# Substitutions in a minibinder against a LysR family regulator

The target is a LysR family transcriptional regulator from Pseudomonadota, possibly just one domain of it.

Target sequence: MPASRIPSLNWLRVFEAAAQTESFARAAERLNMSAAAVSQQIKALESHLGRELFTREAKRVVLTEVGRSFLPAVQQSLYSVETTAAALFGTR

Starting binder sequence: MKYLKNLPKEIRKEAVKEALEALKKGEGIIFDEEGKEISYEEYKKKDYTVKAYFHVTDYGRLYVNLQLTDKKTGEKASFSVPKDLEKLLQ

A model of the two together, with the target as the first chain:
């Protein structure tokens, strides 16, 4: 098996923020990033996975069918790391 | 917690009902653990359980994610539909 099939954690954070805000610009604001960096990291994630995760719907960026199926795993993973780190190390 | 919104119990029940109806009508894609697409006509032959996950965006889009688990093998599959939360609340 390839040693690094798991996407970058930063890409997953950006994915979740973009899904939540339905906007790369608003995701960028939330993460203190440029909108270009958000777009670039989403494209990197999509290239890594081989599927598009977002599409345009009117004025908004929305999850594709595969993106909707991916979101729970991303959320649970990020939440698990965040809460375990807080419990063990007093972070956040 | 921003990942899971506190939806009223009755709204969660209605959202799950609608997601199950969409699943059974073939109005979306089931993905197995390997990412392979499965039709509901094929999946319904399994004895399975359903667990629902909810995500509400800042603009009221509700994603209802159904995790299907084959009782015999424990293998998981996923199905997700968008709903308009505003319409569910009316």
């Amino acid at each position: 098996m390839p040693a690094s099939r798991i996407p970058s954690l930063n890409w997953l954070r950006v994915f979740e923020a973009a899904a939540q805000t339905e906007s790369f610009a608003r995701a960028a604001e939330r993460l203190n990033m440029s909108a270009a960096a958000v777009s670039q990291q989403i494209k990197a994630l999509e290239s890594h996975l081989g599927r598009e995760l977002f599409t345009r719907e009117a004025k908004r960026v929305v999850l594709t069918e595969v993106g909707r199926s991916f979101l729970p795993a991303v959320q649970q993973s990020l939440y698990s790391v965040e809460t375990t780190a807080a419990a063990l190390f007093g972070t956040r | 917690m921003k990942y899971l919104k506190n939806l009223p119990k009755e709204i969660r029940k209605e959202a799950v009902k609608e997601a199950l109806e969409a699943l059974k009508k073939g109005e979306g894609i089931i993905f197995d653990e390997e990412g392979k697409e499965i039709s509901y006509e094929e999946y319904k032959k399994k004895d399975y359980t359903v667990k629902a996950y909810f995500h509400v965006t800042d603009y009221g889009r509700l994603y209802v994610n159904l995790q299907l688990t084959d009782k015999k093998t424990g293998e998981k599959a996923s199905f997700s539909v968008p709903k308009d939360l505003e319409k569910l609340l009316q």

All structures and binding outcomes here come from computation, not from measurement.

## Y3L

Q: The binder's Y3, in a loop near the N-terminus, rests against the target's E16 and Q75. What happens if it becomes leucine?

A: Predicted binding is about the same, so the starting design stays. L3 has no steady contact with the target, which suggests that the tyrosine's packing adds little.

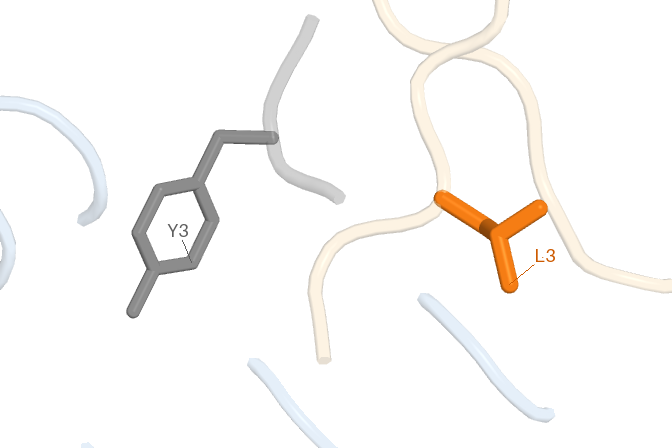
Y3L with the old binder laid onto the new pose, the old side chain gray and the new one orange; target residues, blue in close-ups, are too distant to be drawn here. Dashes in these pictures mark polar contacts in a single prediction; some don't hold up in repeat predictions, and the text doesn't count them.

## I29T

Q: Loop residue I29 of the binder packs against the target's E65. How does threonine fare there?

A: Predicted binding is stronger, and I29T is carried forward. T29 hydrogen bonds to E65 through both its side chain and its backbone. A small hydroxyl-bearing residue probably suits this glutamate better than a purely hydrocarbon one.

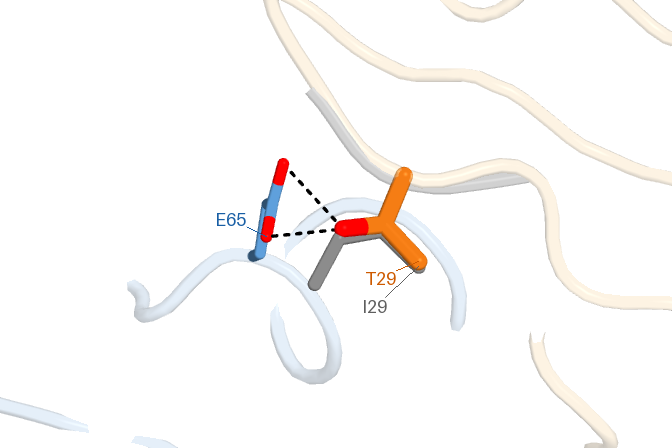
I29T beside the target's E65.

## H55F

Q: H55, in the binder's third strand, hydrogen bonds to the target's Q20 and Q75 and lies against L71 and Q75. What does phenylalanine do in its place?

A: It is predicted to boost binding greatly, making this the best design so far. F55 gives up the hydrogen bonds and nestles against the target's A19, Q20, L71 and Q75. Elsewhere, the binder's Y53 gains contact with P72, and its S80 a hydrogen bond to R68. Covering the nonpolar A19 and L71 seems to be worth more than bonding to the glutamines.

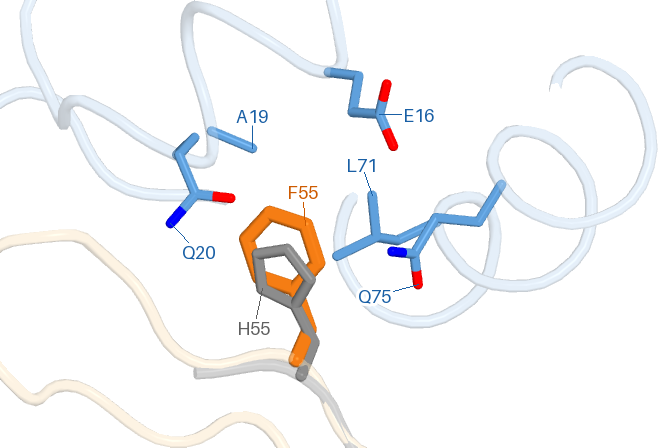
H55F among the target's E16, A19, Q20, L71 and Q75.

## Y53F

Q: Y53, on the same binder strand, contacts the target's P72 and Q76 and hydrogen bonds to Q76. What if its hydroxyl is removed?

A: Predicted binding hardly changes, and the substitution is not kept. F53 still lies on P72 but loses Q76, so that hydrogen bond appears dispensable.

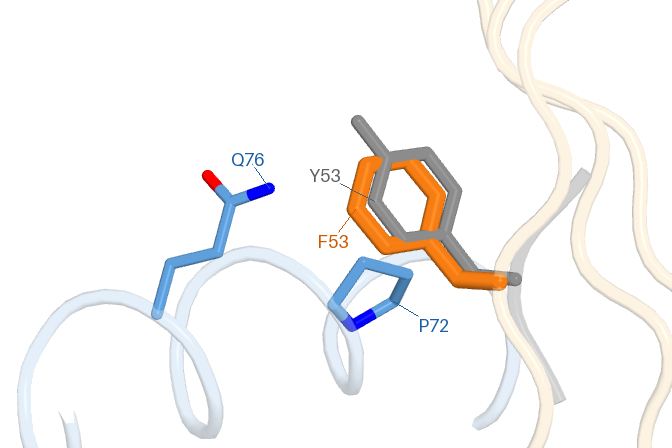
Y53F with the target's P72 and Q76.

## Y43F, F55W and V81A

Q: The binder's Y43, in its second helix, has no steady target contact. F55 sits against the target's A19, Q20, L71 and Q75, and V81, in the binder's fifth strand, grazes R68. How does a mutant combining Y43F, F55W and V81A fare?

A: Predicted binding is much weaker, and the mutant is dropped. W55 hydrogen bonds to Q20 but loses A19, while F43 and A81 behave much like the residues they replace. The binder's S80 trades its hydrogen bonds to R68 for one to S69, and its T29 loses the backbone bond to E65. A new salt bridge from binder K83 to target E57 evidently does not compensate. This mutant alone cannot show which substitution is responsible.

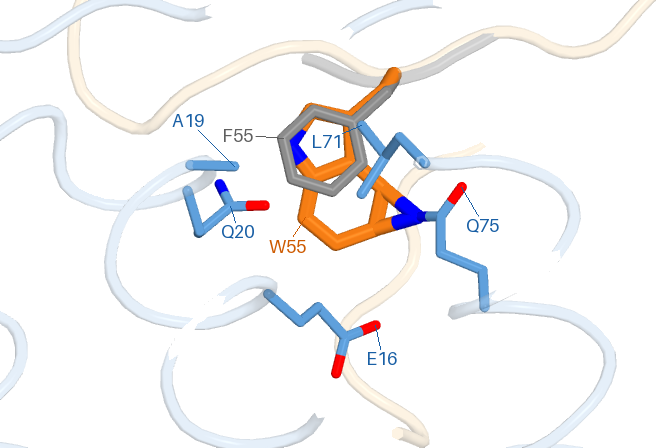
F55W with the target's E16, A19, Q20, L71 and Q75.

## T57Y, R61N and P82V

Q: On the binder's strands, T57 hydrogen bonds to the target's E22, R61 forms salt bridges with E22 and E57, and P82 leans on R68. What follows from T57Y, R61N and P82V together?

A: The trio is predicted to diminish binding sharply and is set aside. The mutant cannot be placed on the target with confidence, so its contacts are unknown. Removing a positive charge from between glutamates is a plausible cause, though the bulkier residue at 57 or the valine at 82 could also matter.

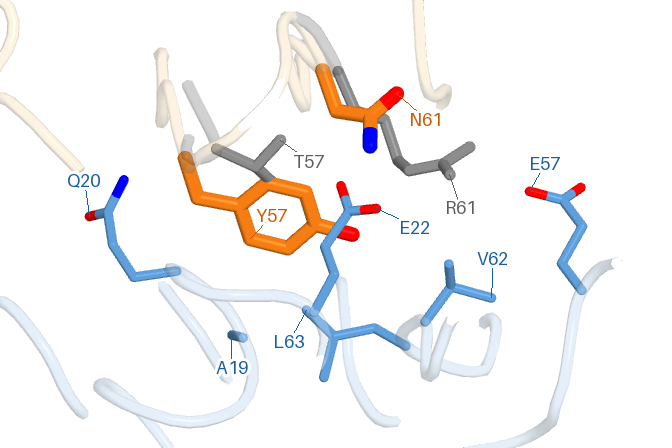
T57Y and R61N laid onto the earlier design's pose, with the target's A19, Q20, E22, E57, V62 and L63.

## N65Q

Q: N65, in the binder's fourth strand, sits against the target's P72. What is the effect of lengthening it by one methylene?

A: Predicted binding is far weaker, so asparagine stays. Q65 still touches P72, and the contacts do not explain the drop. The longer amide may simply fit this spot poorly.

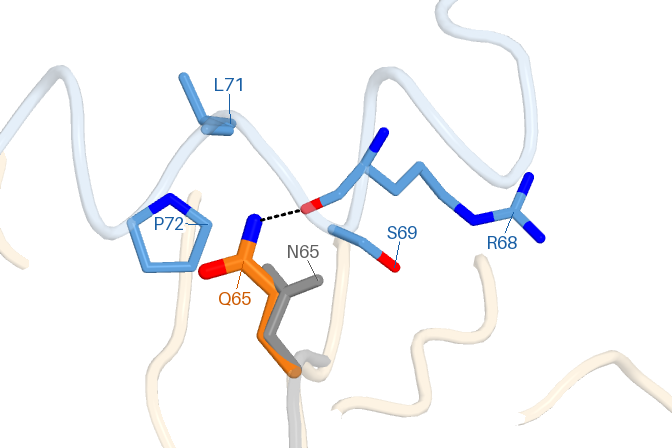
N65Q near the target's R68, S69, L71 and P72.

## E33K, Y53T and P82A

Q: The binder's loop residue E33 has no steady target contact, its Y53 engages the target's P72 and Q76, and its P82 rests on R68. What do E33K, Y53T and P82A do together?

A: They are predicted to boost binding, and all three enter the best design so far. K33 makes no steady contact either, T53 only brushes P72, and A82 only brushes R68. The binder's R61 now packs against E22 and V62, although its S80 loses a backbone hydrogen bond to R68. Smaller side chains may let the strands settle more comfortably, but no single substitution can be credited.

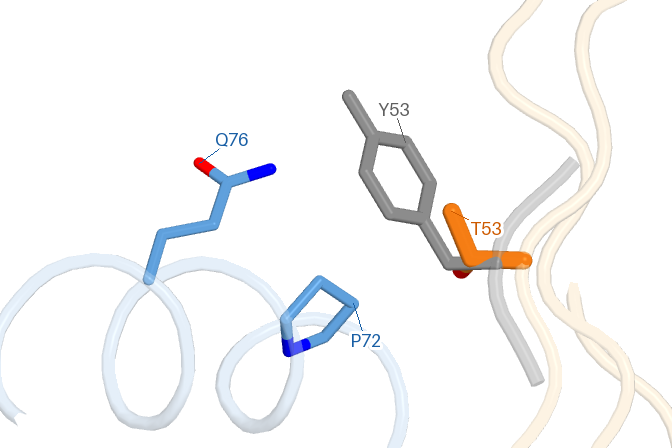
Y53T with the target's P72 and Q76.

## F55Y, Y59R and K76I

Q: Binder F55 covers the patch around the target's A19 and L71. Y59, in a binder loop, contacts the target's T21, E22 and R60 and hydrogen bonds to R26, while K76, in the fifth strand, has no steady partner. How do F55Y, Y59R and K76I fare as a set?

A: Predicted binding is much weaker, and none is kept. Y55 hydrogen bonds to Q20 but loses A19, R59 brings a positive charge close to the target's R26 and R60, and I76 has no steady contact. The binder's Y63 also loses its hydrogen bond to the backbone of target L63. Charge repulsion and poorer packing could both contribute.

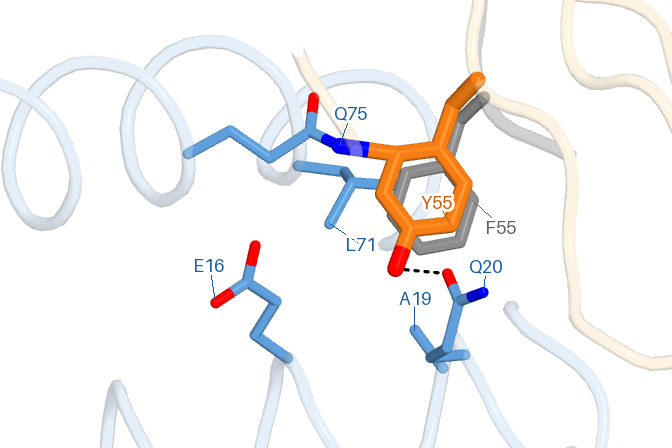
F55Y with the target's E16, A19, Q20, L71 and Q75.

## F55L

Q: The ring of binder F55 touches the target's A19, Q20, L71 and Q75. What happens with leucine, which is also hydrophobic?

A: Predicted binding is weaker, so F55 remains. Of those partners, L55 reaches only L71. Hydrophobic character alone seems insufficient, probably because leucine lacks the broad, flat face needed to span the patch.

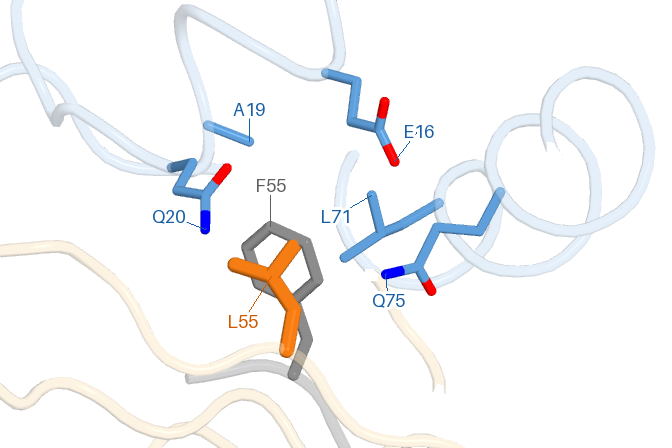
F55L with the target's E16, A19, Q20, L71 and Q75.

## F55Y

Q: Starting again from binder F55 and its contacts with the target's A19, Q20, L71 and Q75, what does tyrosine do on its own?

A: It is predicted to diminish binding and is not adopted. Y55 adds contact with E16 and a hydrogen bond to Q20, yet loses A19. Accommodating the hydroxyl may shift the ring away from its best seat. The decline is smaller than when Y59R and K76I accompany it, suggesting that one or both carry a further cost.

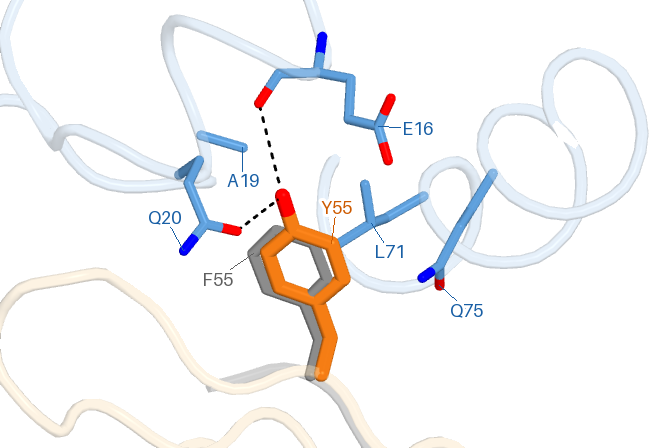
The single substitution F55Y amid the target's E16, A19, Q20, L71 and Q75.

## S80Y

Q: S80, in the binder's fifth strand, lies against the target's R68 and hydrogen bonds to it. How does tyrosine compare?

A: Predicted binding becomes far weaker, and serine is retained. Y80 touches R68, S69 and P72 and bonds to the S69 backbone, but the hydrogen bond to R68 is gone. The binder's F31 also loses the target's E65 and V66, and its Y63 loses the bond to L63. The large ring probably pushes neighboring parts of the interface apart.

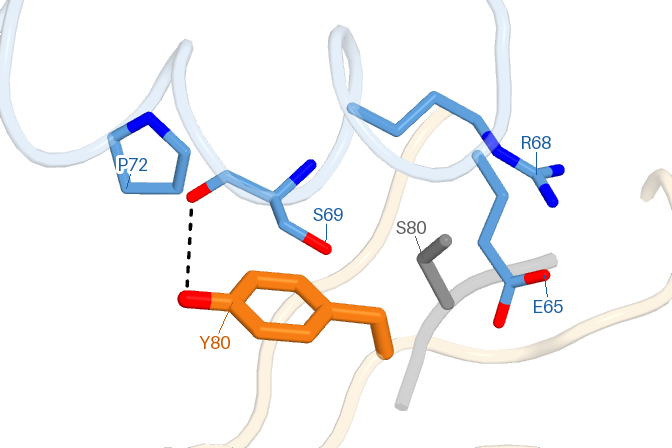
S80Y with the target's E65, R68, S69 and P72.

## Y59F

Q: The binder's Y59 packs against the target's T21, E22 and R60 and hydrogen bonds to R26. What happens without its hydroxyl?

A: Predicted binding is essentially unchanged, and the best design so far keeps Y59. F59 lies against E22, R26 and R60. The ring appears to supply most of this position's value, with packing on R26 perhaps standing in for the hydrogen bond.

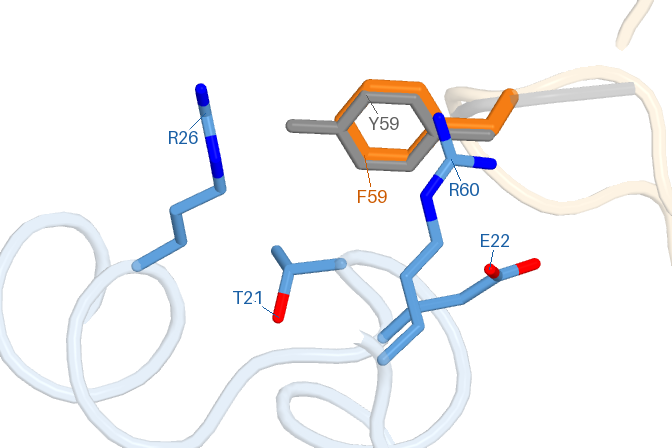
Y59F with the target's T21, E22, R26 and R60.

## T29Y, T57A and S78T

Q: The binder's T29, T57 and fifth-strand S78 hydrogen bond to the target's E65, E22 and S69, respectively. What comes of T29Y, T57A and S78T together?

A: Predicted binding is much weaker, so the mutant is discarded. Those hydrogen bonds all disappear: Y29 and T78 merely graze their partners, and A57 only packs against E22. The binder's Y59 also loses T21 and E22. The combined loss of polar contacts is the likely reason, though each substitution's share is unknown.

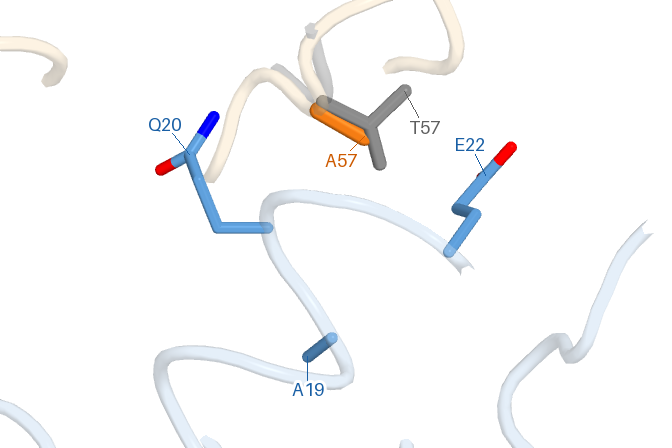
T57A with the target's A19, Q20 and E22.

## G28N

Q: G28, in a binder loop, makes only glancing contact with the target's E65. What does an asparagine side chain do here?

A: Predicted binding stays about level, and glycine is kept. N28 packs against E65 without a hydrogen bond. There seems to be room for the side chain, but little reward for it.

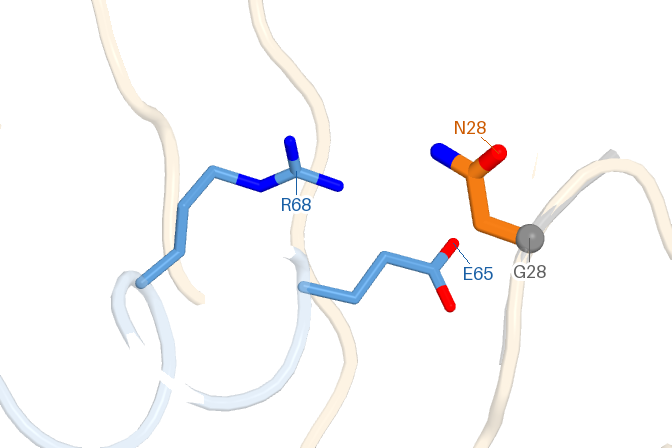
G28N beside the target's E65 and R68.

## G28A, Y63F and N65L

Q: Binder G28 grazes the target's E65. In the binder's fourth strand, Y63 contacts the target's L63 and R68 and hydrogen bonds to the L63 backbone, while N65 touches P72 and now bonds to the R68 backbone. How do G28A, Y63F and N65L fare together?

A: They are predicted to diminish binding greatly and are not carried forward. No reliable bound arrangement emerges. Neither phenylalanine nor leucine can make the side-chain hydrogen bonds to the target's backbone, which may explain the result, although G28A cannot be ruled out.

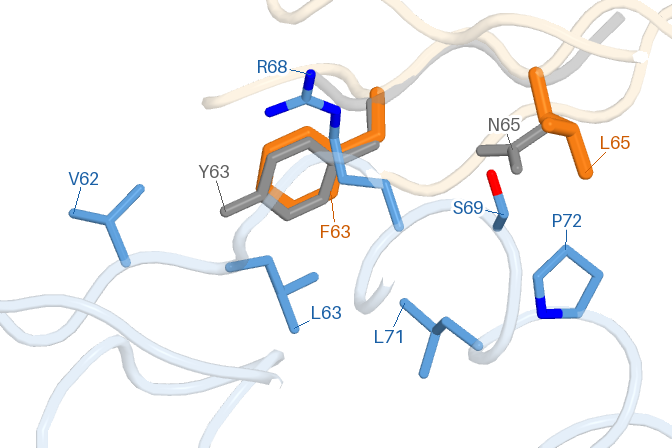
Y63F and N65L with the target's V62, L63, R68, S69, L71 and P72.

## A82Y

Q: A82, in the binder's fifth strand, just brushes the target's R68. What happens when it becomes tyrosine?

A: Predicted binding is far weaker, and A82 stays. Y82 packs against R68 and hydrogen bonds to the target's E57, while binder S80 regains its backbone bond to R68. These added contacts do not explain the decline, though the ring's bulk may be hard to accommodate.

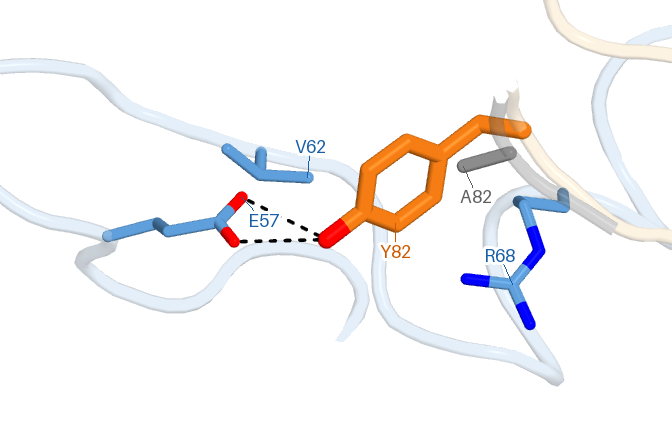
A82Y with the target's E57, V62 and R68.

## A82L

Q: With binder A82 again in light contact with the target's R68, how does leucine do?

A: Predicted binding is weaker, though less so than with tyrosine, and alanine is retained. L82 only skims the target's V62 and R68. The order of alanine, leucine and tyrosine suggests that this position prefers a small side chain.

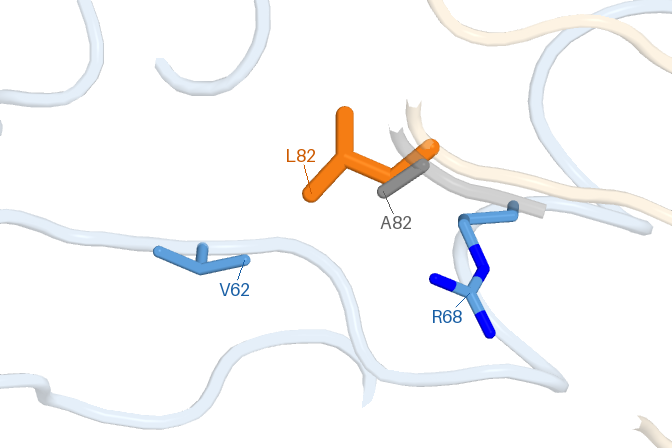
A82L with the target's V62 and R68.

## F55W

Q: Binder F55 lies across the target's A19, Q20, L71 and Q75. What does tryptophan do as the only substitution?

A: It is predicted to diminish binding, so phenylalanine stays. Like tyrosine, W55 adds contact with E16 and a hydrogen bond to Q20 but loses A19. Phenylalanine is the only residue tried here that packs against A19, which may underlie its advantage.

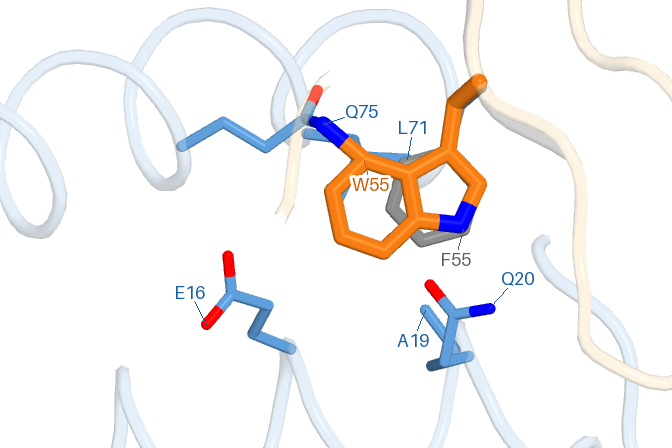
The single substitution F55W amid the target's E16, A19, Q20, L71 and Q75.

## The resulting design

The best design overall carries I29T, E33K, Y53T, H55F and P82A. Its predicted binding is much stronger than that of the starting design, and its interface is modelled with confidence.

Final binder sequence: MKYLKNLPKEIRKEAVKEALEALKKGEGTIFDKEGKEISYEEYKKKDYTVKATFFVTDYGRLYVNLQLTDKKTGEKASFSVAKDLEKLLQ

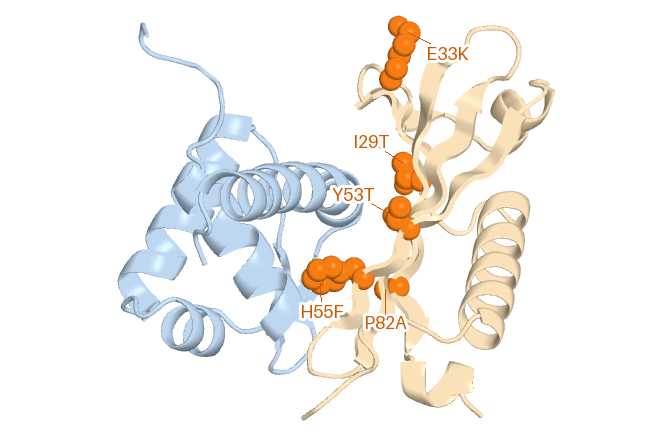
The whole final complex, with the target pale blue, the binder pale orange and the side chains that differ from the start as orange spheres.

## What this target wants

The predictions favor phenylalanine at binder position 55, spread over the target's A19, Q20, L71 and Q75. Histidine, leucine, tyrosine and tryptophan all give weaker predicted binding.

Around that ring, they favor compact polar residues: threonine at 29 for the target's E65, asparagine at 65 for the R68 backbone and P72, and serine at 80 for R68. The hydrogen bonds from binder T57 to E22, Y63 to the L63 backbone and S78 to S69 look worth preserving, as do R61's salt bridges to E22 and E57, though these residues are changed only in combination. Binder V56 and D58 bond to the target's Q20, D58 pairs with R30, and F31 rests on E65 and V66, but none of them is varied.

Either tyrosine or phenylalanine serves at binder position 59, whereas a positive charge there, near the target's R26 and R60, is suspect. Positions 3 and 53 appear tolerant. The predictions argue against bulk at 80 and 82, against lengthening N65, and against gaining a hydrogen bond at 55 at the expense of the ring's fit.